# Reviewing a nanobody interface with a bacterial STAS domain

The target, a STAS domain-containing protein from Acidobacteriota: MLTIGKRFEEAGAVTLSLAGKFSGGCIGELRRAIDAARRKHQQVVIDLGEVTLIDRPCLQFLADQIRRDIKLVNCPEYIQPWICRESSG

The starting design, a 123-residue nanobody (VHH): QVQLQESGGGLVQAGDSLRLSCAASGRTDGILGMGWFRQAPGKEREFVAASAYSLHYADSVKGRFTISRNNAKNTVYLQMNSLKPEDTAVYYCVAPEALTPKPYSDESIYDYWGQGTQVTVSS

Computed backbone of the complex, before any changes:
């Protein structure tokens, strides 16, 4: 189960904090939160610090978002090298 | 829905080499790594090796065993050199569904297990 928290930052950015299991069924909810922030012209930052599980579809989704100017913060060591691999494709 | 099929087990003499193979079939596009556990008679299962982003080995096999992977065939190999009677065990191929912060030596992260292949090393 994934929980998405929202935190408004200075300079018009919003941080989406992910906690728990980030699996393929969660992509739709996260995409909607990203799209809503973009309609308000907010820079989106995704905080991965409390993610405890991630599958390959979600890795691919994050890699695609990096290509679309989304920043990731607090990426756990067990995820970080896989994000680099997926984003180079 | 991933199926793992081991092969290559058998009876060998101490000091010999043996190569195990494990082929994954089914919905393999989500596999992020493959590895091996083993269980000797009367002992708990123990981690042997895993091939994921990087290679991981149990201390007892470092320098003697090499794990490798052919991604085009969805197959992992375990080259076992300088075999000892203590390596006698059933060897299980394993694969996780996802990434977690637990170490690769933790058997709880592996969702898929093969049926096992027997390796017997006689002195």
């Amino acid at each position: 189960m994934l929980t998405i928290g929202k935190r408004f930052e200075e300079a018009g950015a919003v941080t989406l904090s992910l906690a728990g299991k980030f699996s393929g069924g969660c992509i739709g909810e996260l995409r909607r939160a990203i799209d809503a922030a973009r309609r308000k012209h907010q820079q989106v930052v995704i905080d991965l610090g409390e993610v405890t599980l991630i599958d390959r579809p979600c890795l691919q989704f994050l890699a695609d978002q990096i290509r679309r100017d989304i920043k990731l913060v607090n990426c756990p060591e067990y995820i970080q090298p896989w994000i680099c691999r997926e984003s180079s494709g | 829905q991933v199926q793992l099929q081991e092969s290559g087990g058998g009876l060998v003499q101490a000091g010999d080499s043996l190569r195990l193979s494990c082929a994954a079939s089914g919905r393999t596009d989500g596999i992020l790594g493959m590895g091996w556990f083993r269980q000797a008679p009367g002992k708990e299962r123990e981690f042997v090796a895993a091939s994921a982003y990087s290679l991981h080995y149990a201390d007892s096999v470092k320098g003697r065993f090499t794990i490798s992977r052919n991604n085009a065939k969805n197959t992992v190999y375990l080259q076992m050199n300088s075999l000892k009677p203590e390596d006698t065990a059933v060897y299980y191929c394993v694969a996780p569904e996802a990434l977690t912060p637990k170490p690769y030596s933790d058997e709880s992260i592996y969702d898929y297990w093969g049926q096992g292949t027997q390796v017997t090393v006689s002195s």

Residues are numbered sequentially along each chain, with no antibody numbering scheme. All structures and binding effects here are model predictions, and none is an experimental finding.

The site combines the target's loop residues T52, L53, I54, D55 and Y78 with its helical residues R56, L59, I79, P81, W82 and R85. It offers aliphatic and aromatic surface alongside charged side chains.

In the starting design, CDR1 meets the target's R56 through a backbone hydrogen bond from I31, while L32 rests against the target's R56, L59 and W82. From CDR2, Y53 lies on the target's P81 and W82. The CDR3 stretch of A98, L99, T100 and P101 runs along the target's T52 to D55 and also reaches its L59, Y78 and W82. Each trial mutates the running best, which at first is this design.

## 1. L99→G

The L99→G variant is predicted to associate with the target far less readily than the running best. In CDR3, L99 makes a main-chain hydrogen bond with the target's I54 and nestles among the target's I54, L59, Y78 and W82. With glycine there, the nanobody has no reliable placement on the target.

Glycine keeps the backbone atoms needed for that bond, so the likely losses are the buried hydrophobic side chain and some stiffness in the loop. The mutation is dropped.

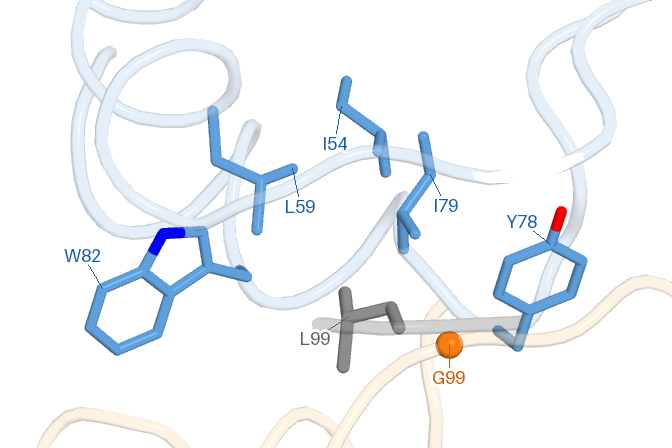
Close-up of L99→G with the target's I54, L59, Y78, I79 and W82, showing the old side chain in gray, the new one in orange and target residues in blue. The close-ups each come from a single predicted structure, whose polar contacts are dashed; the description keeps to bonds found in a majority of the models.

## 2. E97→V

Predicted binding to the target improves after E97→V. This CDR3 glutamate only grazes the target's D55, and valine grazes both D55 and its neighbor R56. Removing a negative charge near an aspartate may relieve repulsion, and a β-branched residue may also steady the loop.

Elsewhere, the binder's framework residue R69 comes close to the target's R85, a pairing of like charges that is unlikely to help. The variant becomes the running best, carrying V97 forward.

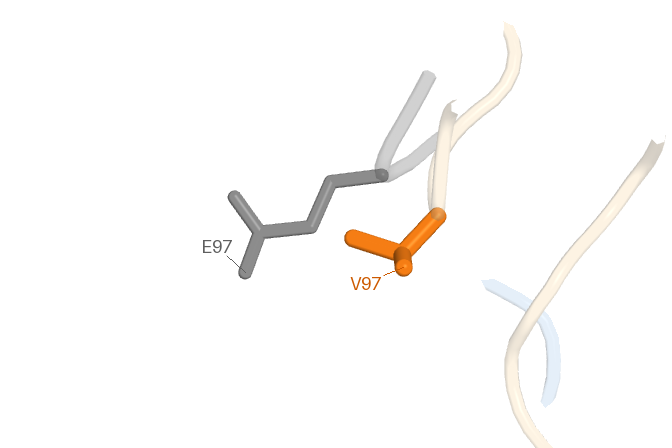
Close-up of E97→V, with no target residue near enough to be drawn.

## 3. H56→V

Our calculations indicate that H56→V is roughly neutral toward complex formation. Neither histidine nor valine at this CDR2 position makes lasting contact with the target. The binder's nearby A52 does settle against the target's W82, but with no evident benefit. The running best keeps H56.

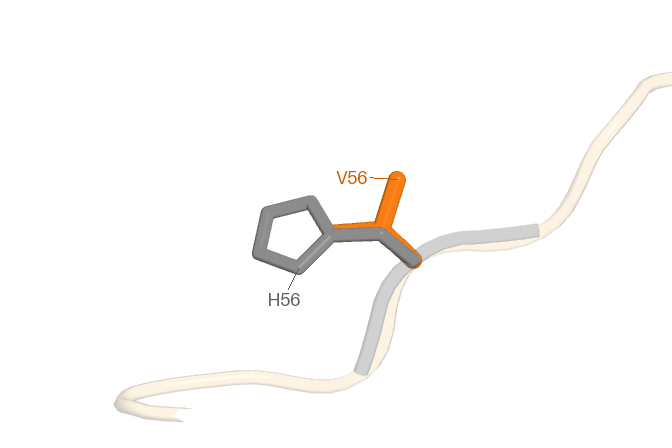
Close-up of H56→V, where no target residue lies within drawing range.

## 4. Y53→D and L99→Y

With Y53→D and L99→Y together, predicted affinity for the target decreases sharply. In the running best, the binder's Y53 covers the target's P81, W82 and R85, while L99 occupies the hydrophobic hollow beside the target's I54. The double mutant yields no dependable model of the complex.

Aspartate could in principle pair with the target's R85, but it gives up a broad ring against proline and tryptophan. Tyrosine may be too long and rigid for the space that leucine fills. Either could account for the result, and neither mutation is kept.

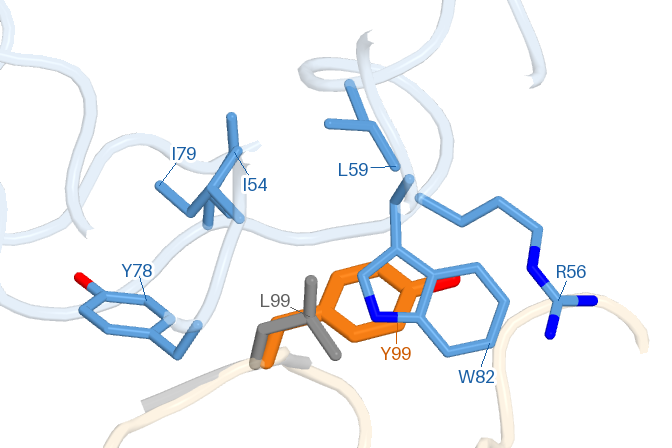
Close-up of L99→Y with the target's I54, R56, L59, Y78, I79 and W82.

## 5. Y104→L

The Y104→L variant is predicted to bind the target worse. Y104, in CDR3, just brushes the target's W82, and leucine keeps no regular contact. The binder's A52 gains packing on that tryptophan and its R69 is no longer near the target's R85, yet these apparently helpful shifts do not compensate.

The lost contact is light, so the tyrosine may also matter for supporting the shape of CDR3. Y104 stays.

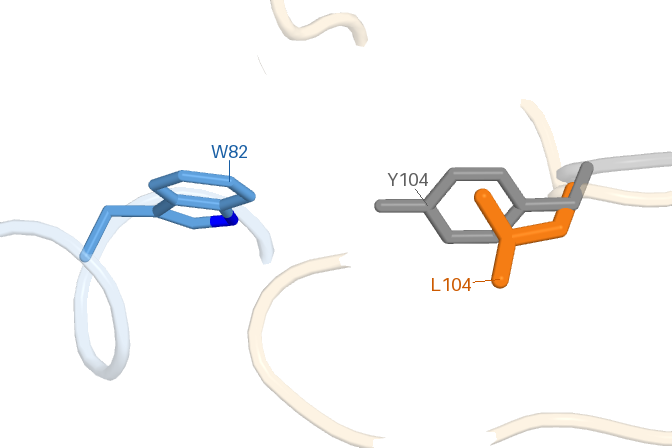
Close-up of Y104→L beside the target's W82.

## 6. Y53→F and K102→E

For Y53→F combined with K102→E, the computed verdict is beneficial. Phenylalanine lies on the target's P81, W82 and R85 just as tyrosine does, so the hydroxyl appears unnecessary for that packing. CDR3 position 102 makes no persistent target contact as either lysine or glutamate. The binder's R69 also ceases to sit near the target's R85.

A more hydrophobic ring may suit this patch, and a less positive nanobody may suit a site with arginines in it. The trial cannot separate these effects. Both mutations enter the running best.

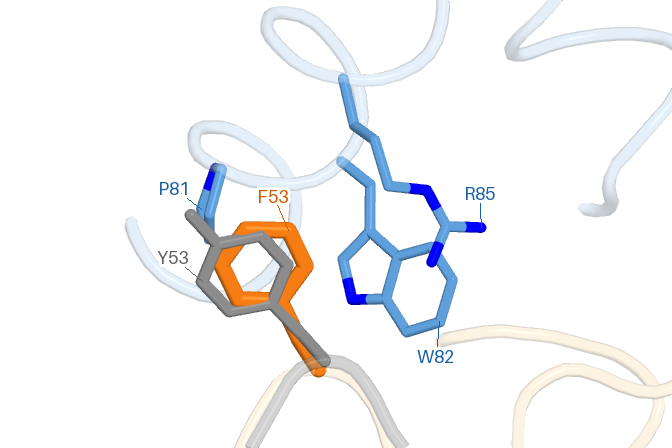
Close-up of Y53→F with the target's P81, W82 and R85.

## 7. A52→L and V97→I

The variant with A52→L and V97→I is expected to associate about as readily as the running best. At CDR2 position 52, leucine touches the target's W82 only lightly, as alanine does. At position 97, isoleucine keeps valine's glancing contact with the target's D55 and R56.

Both positions seem to have room for a larger nonpolar side chain without gaining from it, although opposing effects could cancel. The running best retains A52 and V97.

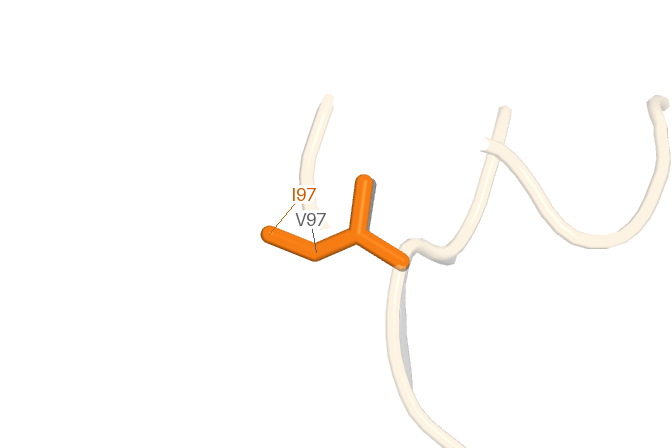
Close-up of V97→I, with no target residue close enough to appear.

## 8. V97→N and T100→K

Modelled binding is greatly reduced after V97→N and T100→K. Before the change, the binder's V97 skims the target's D55 and R56, and T100 leans on the target's L53. Afterward, no bound arrangement is predicted with confidence.

The pair removes β-branched residues from either side of the binder's L99, which could loosen that stretch of CDR3. Lysine also brings a long, charged chain to a nonpolar contact. Their separate contributions are unknown, and both are discarded.

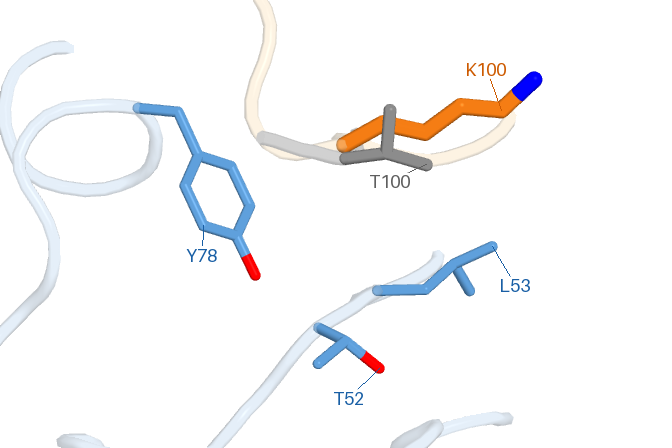
Close-up of T100→K with the target's T52, L53 and Y78.

## 9. A52→G

The calculations indicate that A52→G disfavors complex formation. Alanine and glycine both make only marginal contact with the target's W82, so the contacts do not explain the difference.

Glycine may make CDR2 more flexible right beside the binder's F53. That would fit trial 7, where leucine is tolerated at position 52. Alanine is retained.

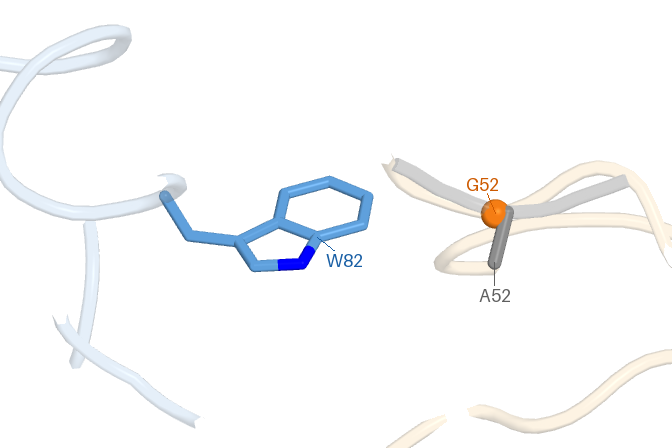
Close-up of A52→G next to the target's W82.

## 10. L32→N

The L32→N variant's predicted affinity for the target falls steeply. In the running best, this CDR1 leucine sits against the target's R56 and W82. With asparagine, the model finds no convincing way to seat the nanobody.

Asparagine is not far from leucine in size, but its amide needs hydrogen-bond partners. It is probably a poor match for a tryptophan ring and the aliphatic stem of an arginine. L32 remains.

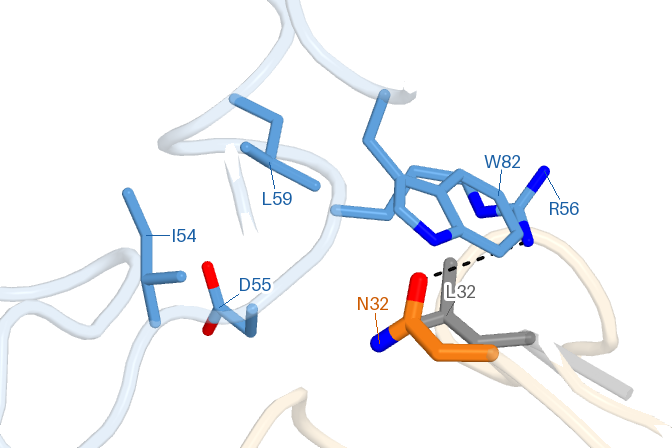
Close-up of L32→N with the target's I54, D55, R56, L59 and W82.

## 11. H56→V

The H56→V variant, now built on a design carrying F53 and E102, is predicted to bind the target about as well as the running best. Again, neither residue at this CDR2 position engages the target consistently.

The agreement with trial 3 suggests that the choice between histidine and valine matters little here. The mutation is not carried forward.

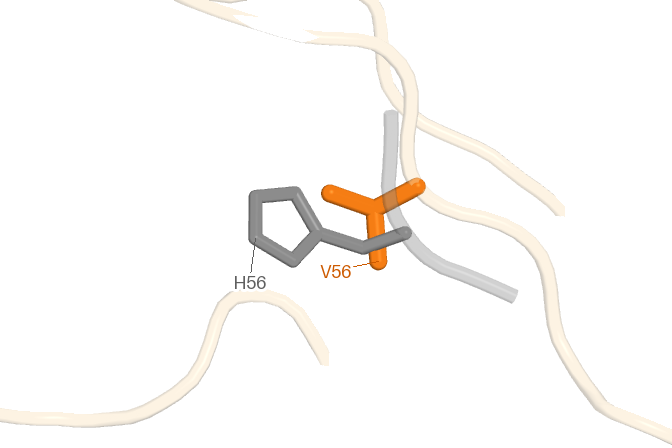
Close-up of H56→V, with no target residue sufficiently near to be shown.

## 12. D29→N

For D29→N, the computed verdict is detrimental. Both side chains at this CDR1 position lie at the very edge of contact with the target's R56.

The mutation preserves size and shape while removing a negative charge. A plausible reading is that aspartate attracts the arginine even without a close salt bridge, since electrostatic forces reach farther than packing does. The running best keeps D29.

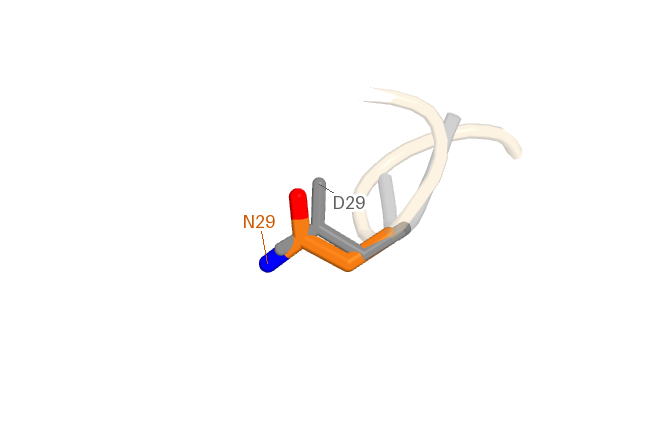
Close-up of D29→N, with no target residue close enough to be drawn.

## 13. P96→L

The P96→L variant is predicted to associate with the target more readily than the running best. Position 96 lies near the start of CDR3 and has no sustained target contact as either proline or leucine, so the contacts offer no explanation.

Replacing proline frees the backbone and restores an amide hydrogen, which may let the loop present its contact residues more comfortably. Leucine might also pack within the nanobody. L96 joins the running best.

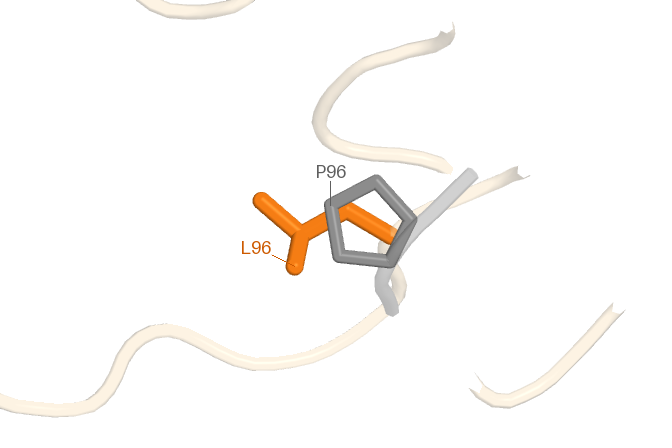
Close-up of P96→L, where no target residue is near enough to be included.

## 14. A98→S

Predicted binding is essentially unchanged after A98→S. In CDR3, alanine rests on the target's L53 and D55, whereas serine keeps only the contact with L53.

The packing against the target's D55 therefore seems dispensable, and the added hydroxyl brings no apparent advantage. Either small residue appears to fit, and the running best stays with A98.

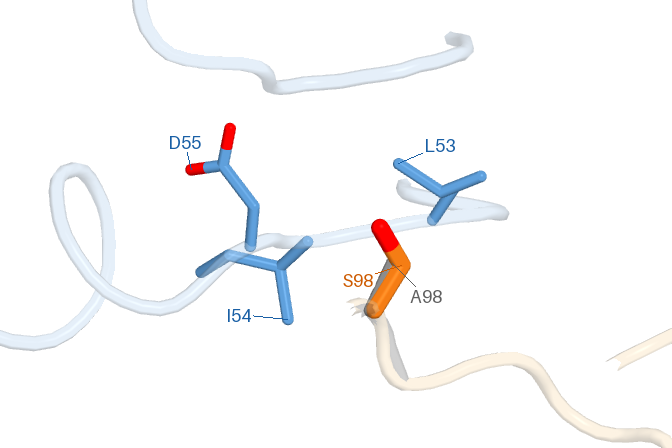
Close-up of A98→S with the target's L53, I54 and D55.

## 15. L32→Y and L99→E

Our calculations indicate that L32→Y and L99→E together strongly disfavor complex formation. The binder's L32 and L99 both bear on the target's W82, with L32 also meeting the target's R56 and L99 its I54, L59 and Y78. The variant has no trustworthy bound structure.

Glutamate at position 99 would bury a charge among largely nonpolar side chains, and tyrosine at position 32 may crowd its neighbors. Both are reasonable suspects, but neither is tested alone. The two leucines are kept.

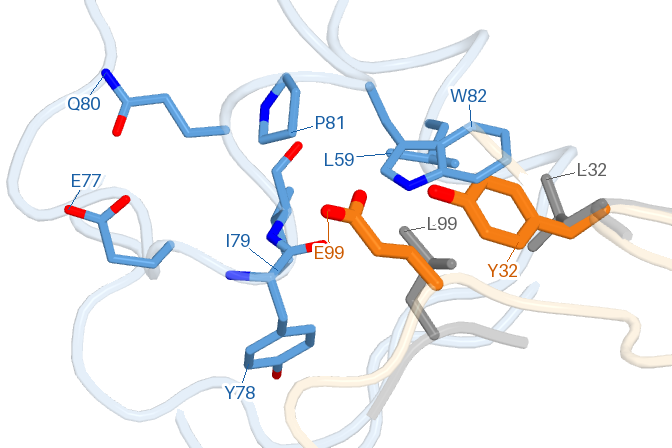
Close-up of L99→E and L32→Y, with the variant laid onto the earlier design's pose near the target's L59, Y78, I79, P81 and W82.

## 16. L32→G

The L32→G variant's affinity for the target is predicted to drop sharply. Glycine removes the CDR1 side chain that lies against the target's R56 and W82, and the nanobody again lacks a credible docked position.

Taken with trial 10, this suggests that position 32 needs nonpolar bulk, since neither a polar side chain nor an empty space can stand in for leucine. The mutation is dropped.

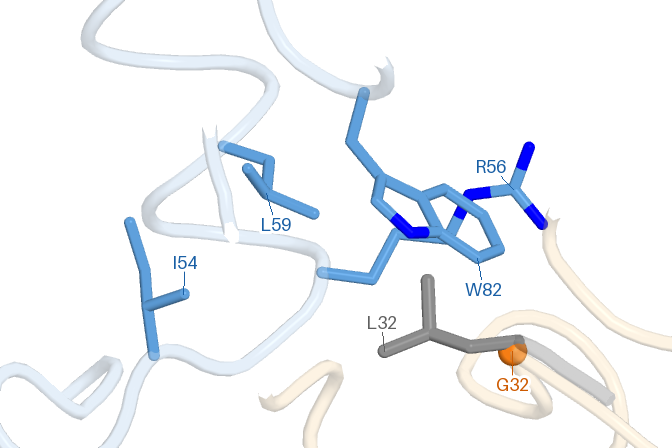
Close-up of L32→G, with the variant laid onto the earlier design's pose beside the target's I54, R56, L59 and W82.

## The final design

The best design overall comes from trial 13 and carries Y53→F, P96→L, E97→V and K102→E: QVQLQESGGGLVQAGDSLRLSCAASGRTDGILGMGWFRQAPGKEREFVAASAFSLHYADSVKGRFTISRNNAKNTVYLQMNSLKPEDTAVYYCVALVALTPEPYSDESIYDYWGQGTQVTVSS

It is predicted to bind far better than the starting design, and its interface is modelled with confidence. The main contact positions are the same as at the start, and only position 53 among them changes identity.

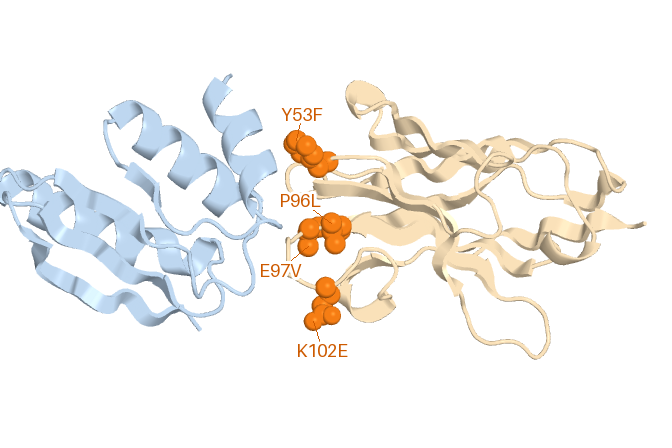
The whole final complex, with the target in pale blue, the binder in pale orange and the side chains that differ from the start as orange spheres.

## What this target wants from a binder

The predictions favor a hydrophobic core built around the target's W82. The binder's L99 fills the hollow formed by the target's I54, L59, Y78 and W82 and hydrogen-bonds to the I54 backbone. The binder's L32 covers the target's R56 and W82, beside the backbone hydrogen bond from I31. Leucine is the preferred side chain at both 32 and 99, as every variant that replaces either is predicted to bind far worse.

At binder position 53, the models favor an aromatic ring over the target's P81, W82 and R85. Along CDR3, position 98 accepts alanine or serine against the target's L53. The binder's T100 also lies on that leucine, and P101 on the target's T52 and Y78, though neither is varied alone.

Around this core, the predictions favor a nonpolar residue such as valine at binder position 97, leucine over proline at 96, aspartate at 29 and tyrosine at 104. The binder's F53 and E102 are supported only as a pair. They argue against glycine at 32, 52 or 99, asparagine at 29 or 32, and a return to glutamate at 97. Charged residues at 53, 99 and 100 are also best avoided, although that evidence comes only from double mutants.